# A minibinder series against a RelE/ParE family toxin

The target was a bacterial type II toxin-antitoxin system toxin of the RelE/ParE family.

Target sequence, possibly a single domain: MKIRILESAIEDLKRGYEFYEKLSKGLGGYFIDTLFSDIDSLQLYGGIHQRQFGYHRMLSKRFPFAIYYKVHEDTVIVYAILDCRQNPNKIQKRLNF

Starting binder sequence: MTFAEIYLEKANRATTPVKRAFYEGLAIMSEIRRKNGGDPDKLTPEQKEEFEEALRSIARAMQ

Computed backbone of the complex, before any changes:
């Protein structure tokens, strides 16, 4: 399956990088490496994950982040990459765009 | 060994063009951050733009 990452999800990755890099030098890079590895797995596993708020929701292997995506034809579209610890109302508001 | 050097080594070992572009982008991002003492809040507007473009380049490589 092909993967497309929306600009909004790219912004989410940037924010996550900035947050973790402030906590520890190099952790931002590790976050990006992990999250892109998680997203890359959707070439094989796209569509198998349970839904939340109308999107498939995949948990990151190593970070408390969820990857929200839809499958259209043979393409996985990544809409958002959000911290699982934030208020669920904020997550739903972000995804009902 | 810097994080940029680590990511370049991963790029050199990459078996696909996608993984190579992926790690090259991470190396770029890491080097930008290193130049400013690792503080993302100290990046110039130009460096922030370069960092965002590196992220977009990685995302495009996955398509």
């Amino acid at each position: 399956m092909k993967i497309r990452i929306l600009e909004s999800a790219i912004e989410d990755l940037k924010r996550g990088y900035e947050f973790y890099e402030k906590l520890s030098k190099g952790l931002g890079g590790y976050f990006i490496d992990t999250l892109f590895s998680d997203i890359d797995s959707l070439q094989l596993y796209g569509g198998i994950h349970q839904r939340q708020f109308g999107y498939h929701r995949m948990l990151s292997k190593r970070f408390p982040f969820a990857i929200y995506y839809k499958v259209h034809e043979d393409t996985v579209i990544v809409y958002a990459i959000l911290d699982c610890r934030q208020n669920p109302n904020k997550i739903q508001k972000r995804l009902n765009f | 060994m810097t994080f940029a050097e680590i990511y370049l080594e991963k790029a050199n070992r990459a078996t696909t063009p996608v993984k190579r572009a992926f790690y090259e982008g991470l190396a770029i991002m890491s080097e930008i951050r290193r130049k400013n003492g690792g503080d993302p809040d100290k990046l110039t507007p130009e460096q922030k733009e370069e960092f965002e473009e590196a992220l977009r380049s990685i995302a495009r490589a996955m398509q």

All structures and outcomes here were computed predictions, and no binding was measured.

## Step 1: p.Pro40Tyr

Tyrosine replaced Pro40 in a binder loop. The starting design had no reliable placement on the target, so the proline had no assignable contacts. The edit was predicted to improve binding, and the variant became the incumbent. Tyr40 lay against target Lys14 and Glu18, where its broad ring probably covered the aliphatic stems of these charged side chains.

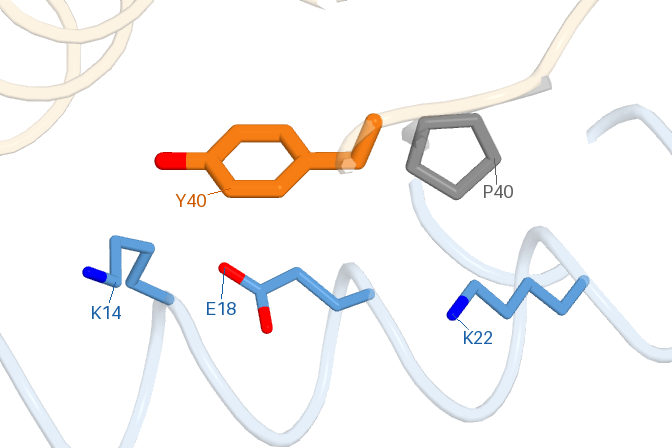
The p.Pro40Tyr site, with the old side chain in gray, the new one in orange and target Lys14, Glu18 and Lys22 in blue. The close-ups each come from a single predicted structure, whose polar contacts are dashed; the text follows the consensus of the predictions, so the two can differ.

## Step 2: p.Met29Trp and p.Ile58Trp

Binder Met29 in helix 2 had touched target Tyr17, and binder Ile58 in helix 3 had touched target Phe36; both became tryptophan. The pair was far inferior by the score and was dropped. No dependable complex emerged. The indoles may have been too bulky beside the target's aromatic rings, but neither edit was tested alone.

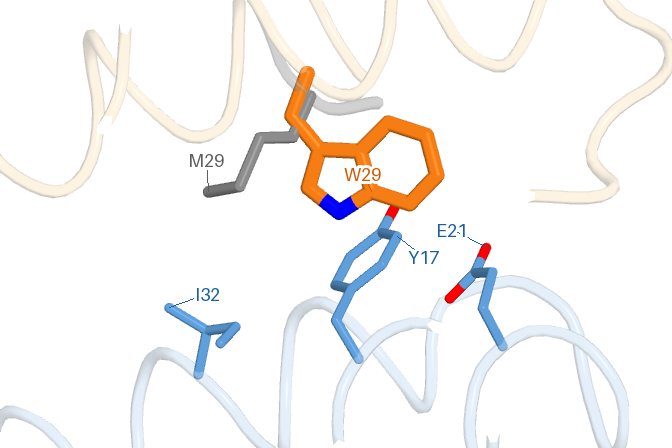
The p.Met29Trp edit, overlaid on the earlier design's pose, near target Tyr17, Glu21 and Ile32.

## Step 3: p.Phe3His

In binder helix 1, Phe3 had rested on the target loop at Lys25 and Gly26. Histidine there was predicted to impair binding, so phenylalanine stayed. The variant's placement was uncertain. Glycine leaves the backbone accessible to a flat ring, and the smaller, more polar imidazole probably covered it less well.

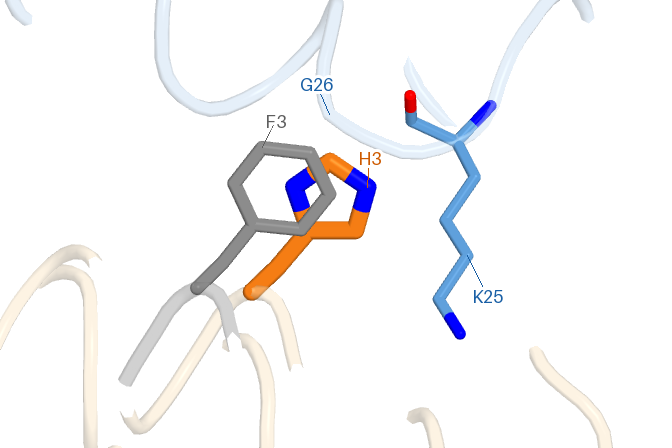
The p.Phe3His edit beside target Lys25 and Gly26.

## Step 4: p.Gln63Ile

The binder's terminal Gln63, which had contacted target Arg4, became isoleucine. This was predicted to be harmful and was not kept. The model could not place the variant reliably. A polar amide plausibly suited a chain end next to arginine better than a branched hydrocarbon did.

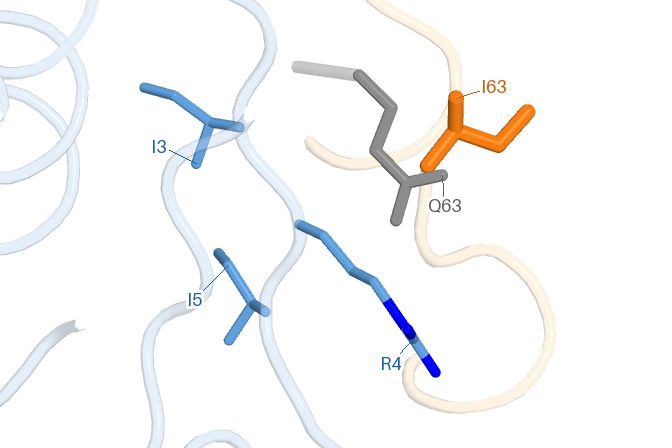
The p.Gln63Ile edit with target Ile3, Arg4 and Ile5.

## Step 5: p.Leu26Glu and p.Arg56Val

Glutamate replaced Leu26 of binder helix 2, which had met target Ile32. Valine replaced Arg56 of helix 3, which had formed a salt bridge with target Glu7 and leaned on Ile10. The variant was inferior by the score, and the incumbent stood. Its binding mode was unresolved. Either a charge beside nonpolar Ile32 or the loss of the ion pair could have been responsible.

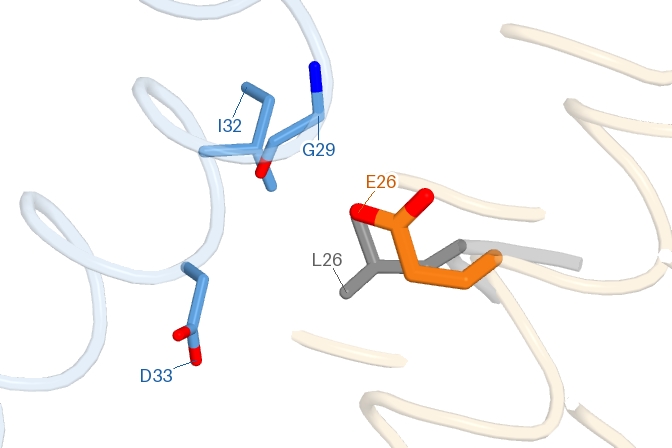
The p.Leu26Glu edit near target Gly29, Ile32 and Asp33.

## Step 6: p.Tyr40Lys

Binder Tyr40, the loop residue lying against target Lys14 and Glu18, became lysine. The change was predicted to impair binding and was discarded. No trustworthy contacts could be read. Although lysine could in principle pair with Glu18, it would also bring positive charge near Lys14, and it lacked the ring's packing surface.

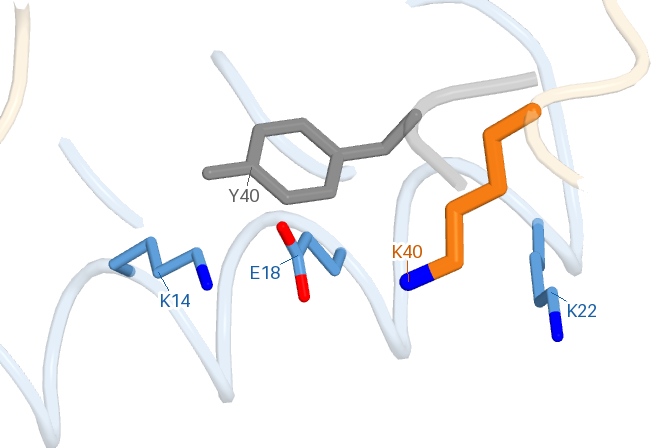
The p.Tyr40Lys edit with target Lys14, Glu18 and Lys22.

## Step 7: p.Tyr40Asn

Asparagine next took the place of binder Tyr40 opposite target Lys14 and Glu18. By the score it was inferior, and tyrosine was retained. The variant had no well-defined position on the target. With proline, lysine and asparagine all behind tyrosine, the site appeared to reward a large ring more than polarity or the mere removal of proline.

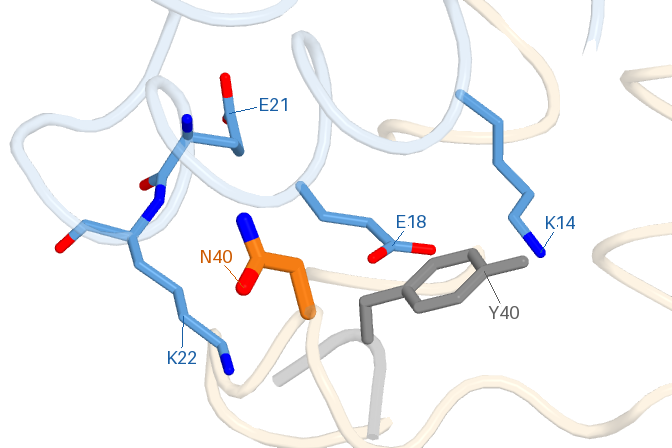
The p.Tyr40Asn edit, overlaid on the earlier design's pose, with target Lys14, Glu18, Glu21 and Lys22.

## Step 8: p.Arg56Lys

Binder Arg56, which had paired with target Glu7 and touched Ile10, was exchanged for lysine. The edit was predicted to be harmful, so arginine remained. The complex became uncertain. Positive charge alone seemed insufficient, perhaps because arginine reaches farther and can donate paired hydrogen bonds to a carboxylate.

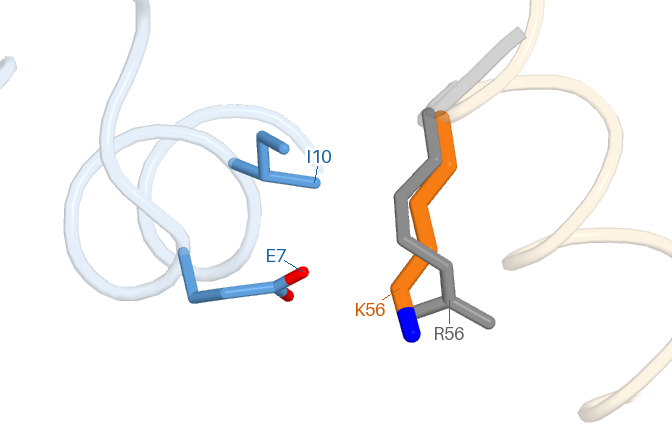
The p.Arg56Lys edit beside target Glu7 and Ile10.

## Step 9: p.Met62Leu

At the end of binder helix 3, Met62 had contacted target Phe36, Ile39 and Asp40. Leucine was predicted to be harmless but offered no clear gain, so the incumbent was unchanged. Leu62 still met Phe36 and Asp40 but missed Ile39, and binder Ala59 lost touch with target Ile5. A hydrophobic side chain of similar size apparently served about as well.

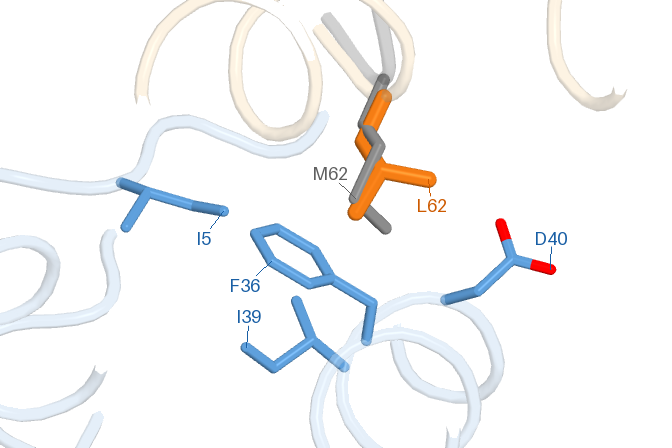
The p.Met62Leu edit among target Ile5, Phe36, Ile39 and Asp40.

## Step 10: p.Phe51Leu

Leucine replaced Phe51 of binder helix 3, whose ring had sat against target Lys14 and Tyr17. The result was inferior by the score and was set aside. It yielded no convincing bound arrangement. Leucine was still hydrophobic, but probably lacked the reach and flat face to span the lysine stem and tyrosine ring.

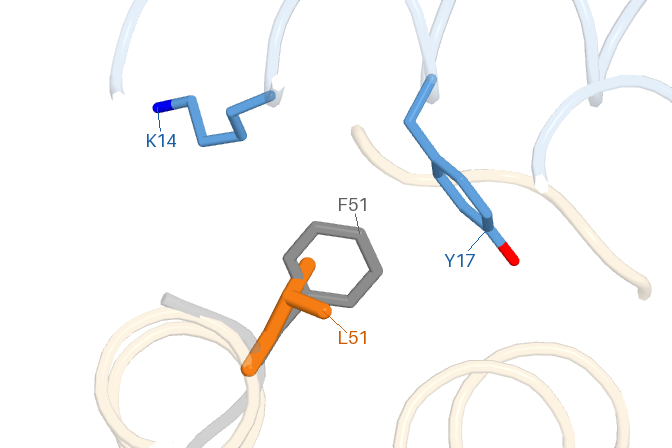
The p.Phe51Leu edit, overlaid on the earlier design's pose, with target Lys14 and Tyr17.

## Step 11: p.Leu55Arg

Leu55 of binder helix 3 had nestled among target Ile10, Leu13, Lys14 and Phe36. Arginine in its place was predicted to impair binding severely and was rejected. The binder could no longer be positioned with confidence. The likely cause was a long, charged side chain forced into a largely nonpolar patch, next to the like charge of Lys14.

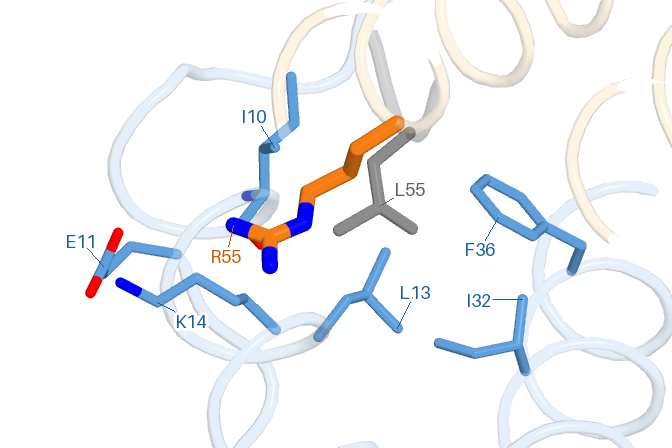
The p.Leu55Arg edit, overlaid on the earlier design's pose, amid target Ile10, Glu11, Leu13, Lys14, Ile32 and Phe36.

## Step 12: p.Phe22Tyr and p.Ile58Leu

Phe22 of binder helix 2, in contact with target Ile32, Asp33 and Phe36, became tyrosine, while binder Ile58, also against Phe36, became leucine. Together they were predicted to be harmful, and neither was kept. The new contacts could not be established. The added hydroxyl or the shifted branch may have disturbed the fit around Phe36, but their effects were not separable.

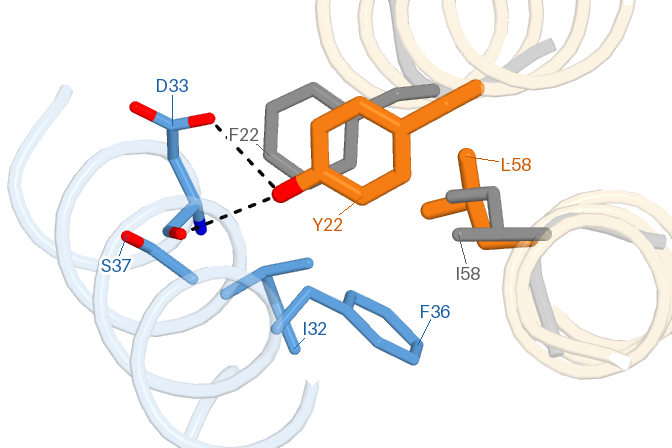
The p.Phe22Tyr and p.Ile58Leu edits with target Ile32, Asp33, Phe36 and Ser37.

## Step 13: p.Phe22Lys and p.Glu52Met

Lysine replaced binder Phe22 opposite target Ile32, Asp33 and Phe36, and methionine replaced Glu52 in binder helix 3. Glu52 had formed a salt bridge with target Lys14 but sat near the like charge of target Glu11. The variant was far superior by the score and became the incumbent.

Lys22 made a salt bridge with target Asp33 and a hydrogen bond to Ser37, while Met52 lay against target Ile10 and Lys14. Elsewhere, binder Leu26 reached target Asp33, binder Met29 reached target Ile32, and binder Gln63 hydrogen-bonded to the backbone of target Ile5; binder Leu55 lost target Leu13. The new polar pairing and relief of repulsion near Glu11 were both plausible contributors, so neither edit could take the credit alone.

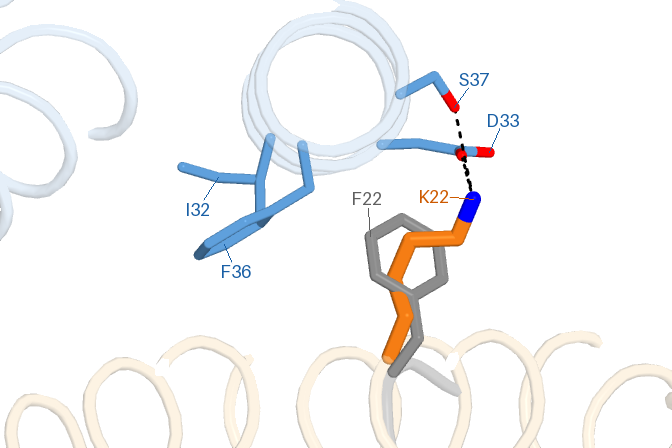
The p.Phe22Lys edit near target Ile32, Asp33, Phe36 and Ser37.

## Step 14: p.Met62Trp

Binder Met62, which touched target Phe36 and Asp40 in this incumbent, became tryptophan. The edit was predicted to impair binding and was not adopted. Trp62 spread across target Ile3, Ile5, Phe36, Ile39 and Asp40, with a hydrogen bond to Asp40. However, binder Ala59 lost target Ile10, and binder Gln63 lost both target Arg4 and its bond to the Ile5 backbone. The indole may have gained its contacts by displacing its neighbors.

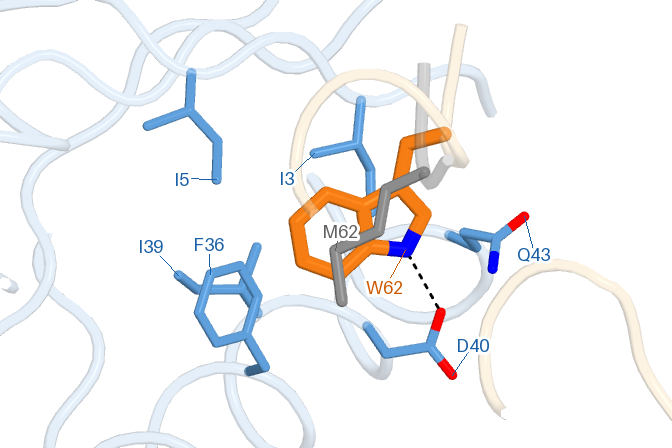
The p.Met62Trp edit among target Ile3, Ile5, Phe36, Ile39, Asp40 and Gln43.

## Step 15: p.Lys22Tyr and p.Met62Trp

Tyrosine replaced binder Lys22, the partner of target Asp33 and Ser37, and tryptophan again replaced binder Met62 beside target Phe36 and Asp40. This combination was far inferior by the score, leaving the incumbent in place.

Trp62 made the same contacts as in step 14. Tyr22 touched target Asp33 and Phe36 and hydrogen-bonded to Asp33, but the lysine's salt bridge and Ser37 bond were gone. Binder Leu26 lost target Gly29, and binder Met29 and Leu55 lost target Ile32, although binder Arg33 gained a salt bridge with target Glu21. Since tryptophan alone had cost less, the tyrosine probably added to the damage, supporting a role for Lys22.

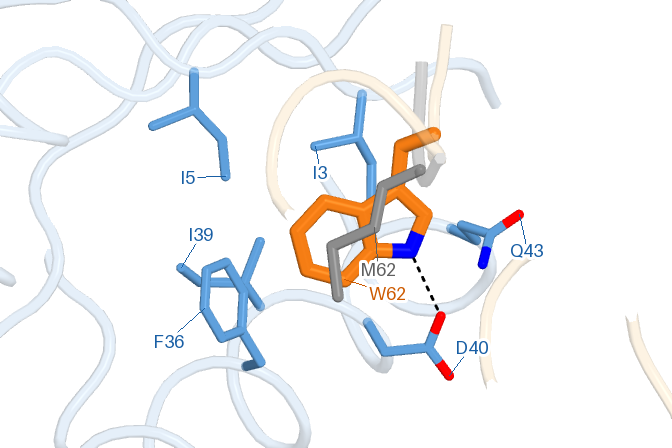
The p.Met62Trp edit of step 15, with target Ile3, Ile5, Phe36, Ile39, Asp40 and Gln43.

## Step 16: p.Arg33Met

Arg33 of binder helix 2 had lain against target Tyr17 and Glu21, without a salt bridge in the incumbent. Methionine there was predicted to be helpful and was kept. Met33 touched only Tyr17. Binder Lys22 gained contact with target Phe36, while binder Gln63 lost target Arg4 and its bond to the Ile5 backbone. A neutral, flexible side chain may have suited the tyrosine ring better, though the contacts did not clearly explain the gain.

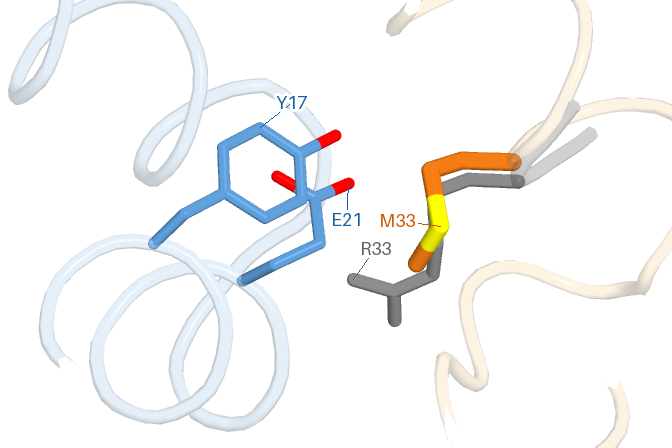
The p.Arg33Met edit beside target Tyr17 and Glu21.

## The design with p.Phe22Lys, p.Arg33Met, p.Pro40Tyr and p.Glu52Met

The best design of the series combined the edits of steps 1, 13 and 16. It was far superior to the start by the score, and its interface was predicted with confidence.

Final binder sequence: MTFAEIYLEKANRATTPVKRAKYEGLAIMSEIMRKNGGDYDKLTPEQKEEFMEALRSIARAMQ

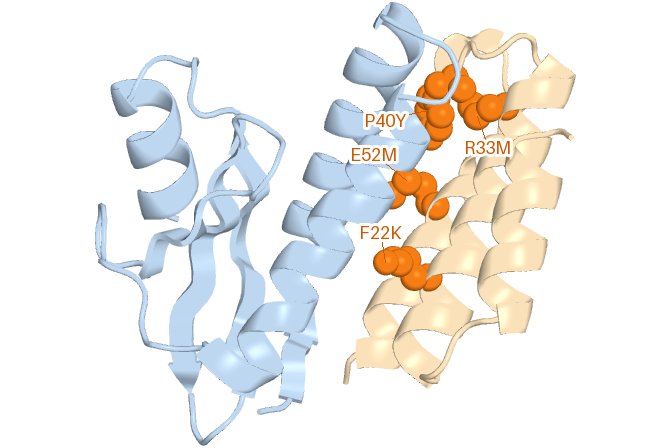
The whole final complex, with the target in pale blue, the binder in pale orange and the side chains that differ from the start as orange spheres.

## What the target wanted from a binder

The predictions favored a nonpolar center, with binder Leu55 against target Ile10, Lys14, Ile32 and Phe36, flanked by binder Leu26, Met29 and Ile58. The flanking residues were changed only in paired edits, so their individual needs remained uncertain. Aromatic rings were preferred at binder Phe3 on target Lys25 and Gly26, at binder Tyr40 on target Lys14 and Glu18, and at binder Phe51 on target Lys14 and Tyr17.

Charge was favored where it had a definite partner: binder Arg56 with target Glu7, and binder Lys22 with target Asp33. Methionine was preferred to arginine at binder position 33, and it replaced glutamate at position 52 in the best design, though that edit was never isolated. Position 62 accepted a medium-sized hydrophobic residue, either methionine or leucine.

The predictions argued against arginine at binder position 55, tryptophan at 62, lysine at 56, isoleucine at 63 and the smaller replacements tried for the rings at 3, 40 and 51. Additional contacts at one position did not ensure better predicted binding when neighboring contacts were lost.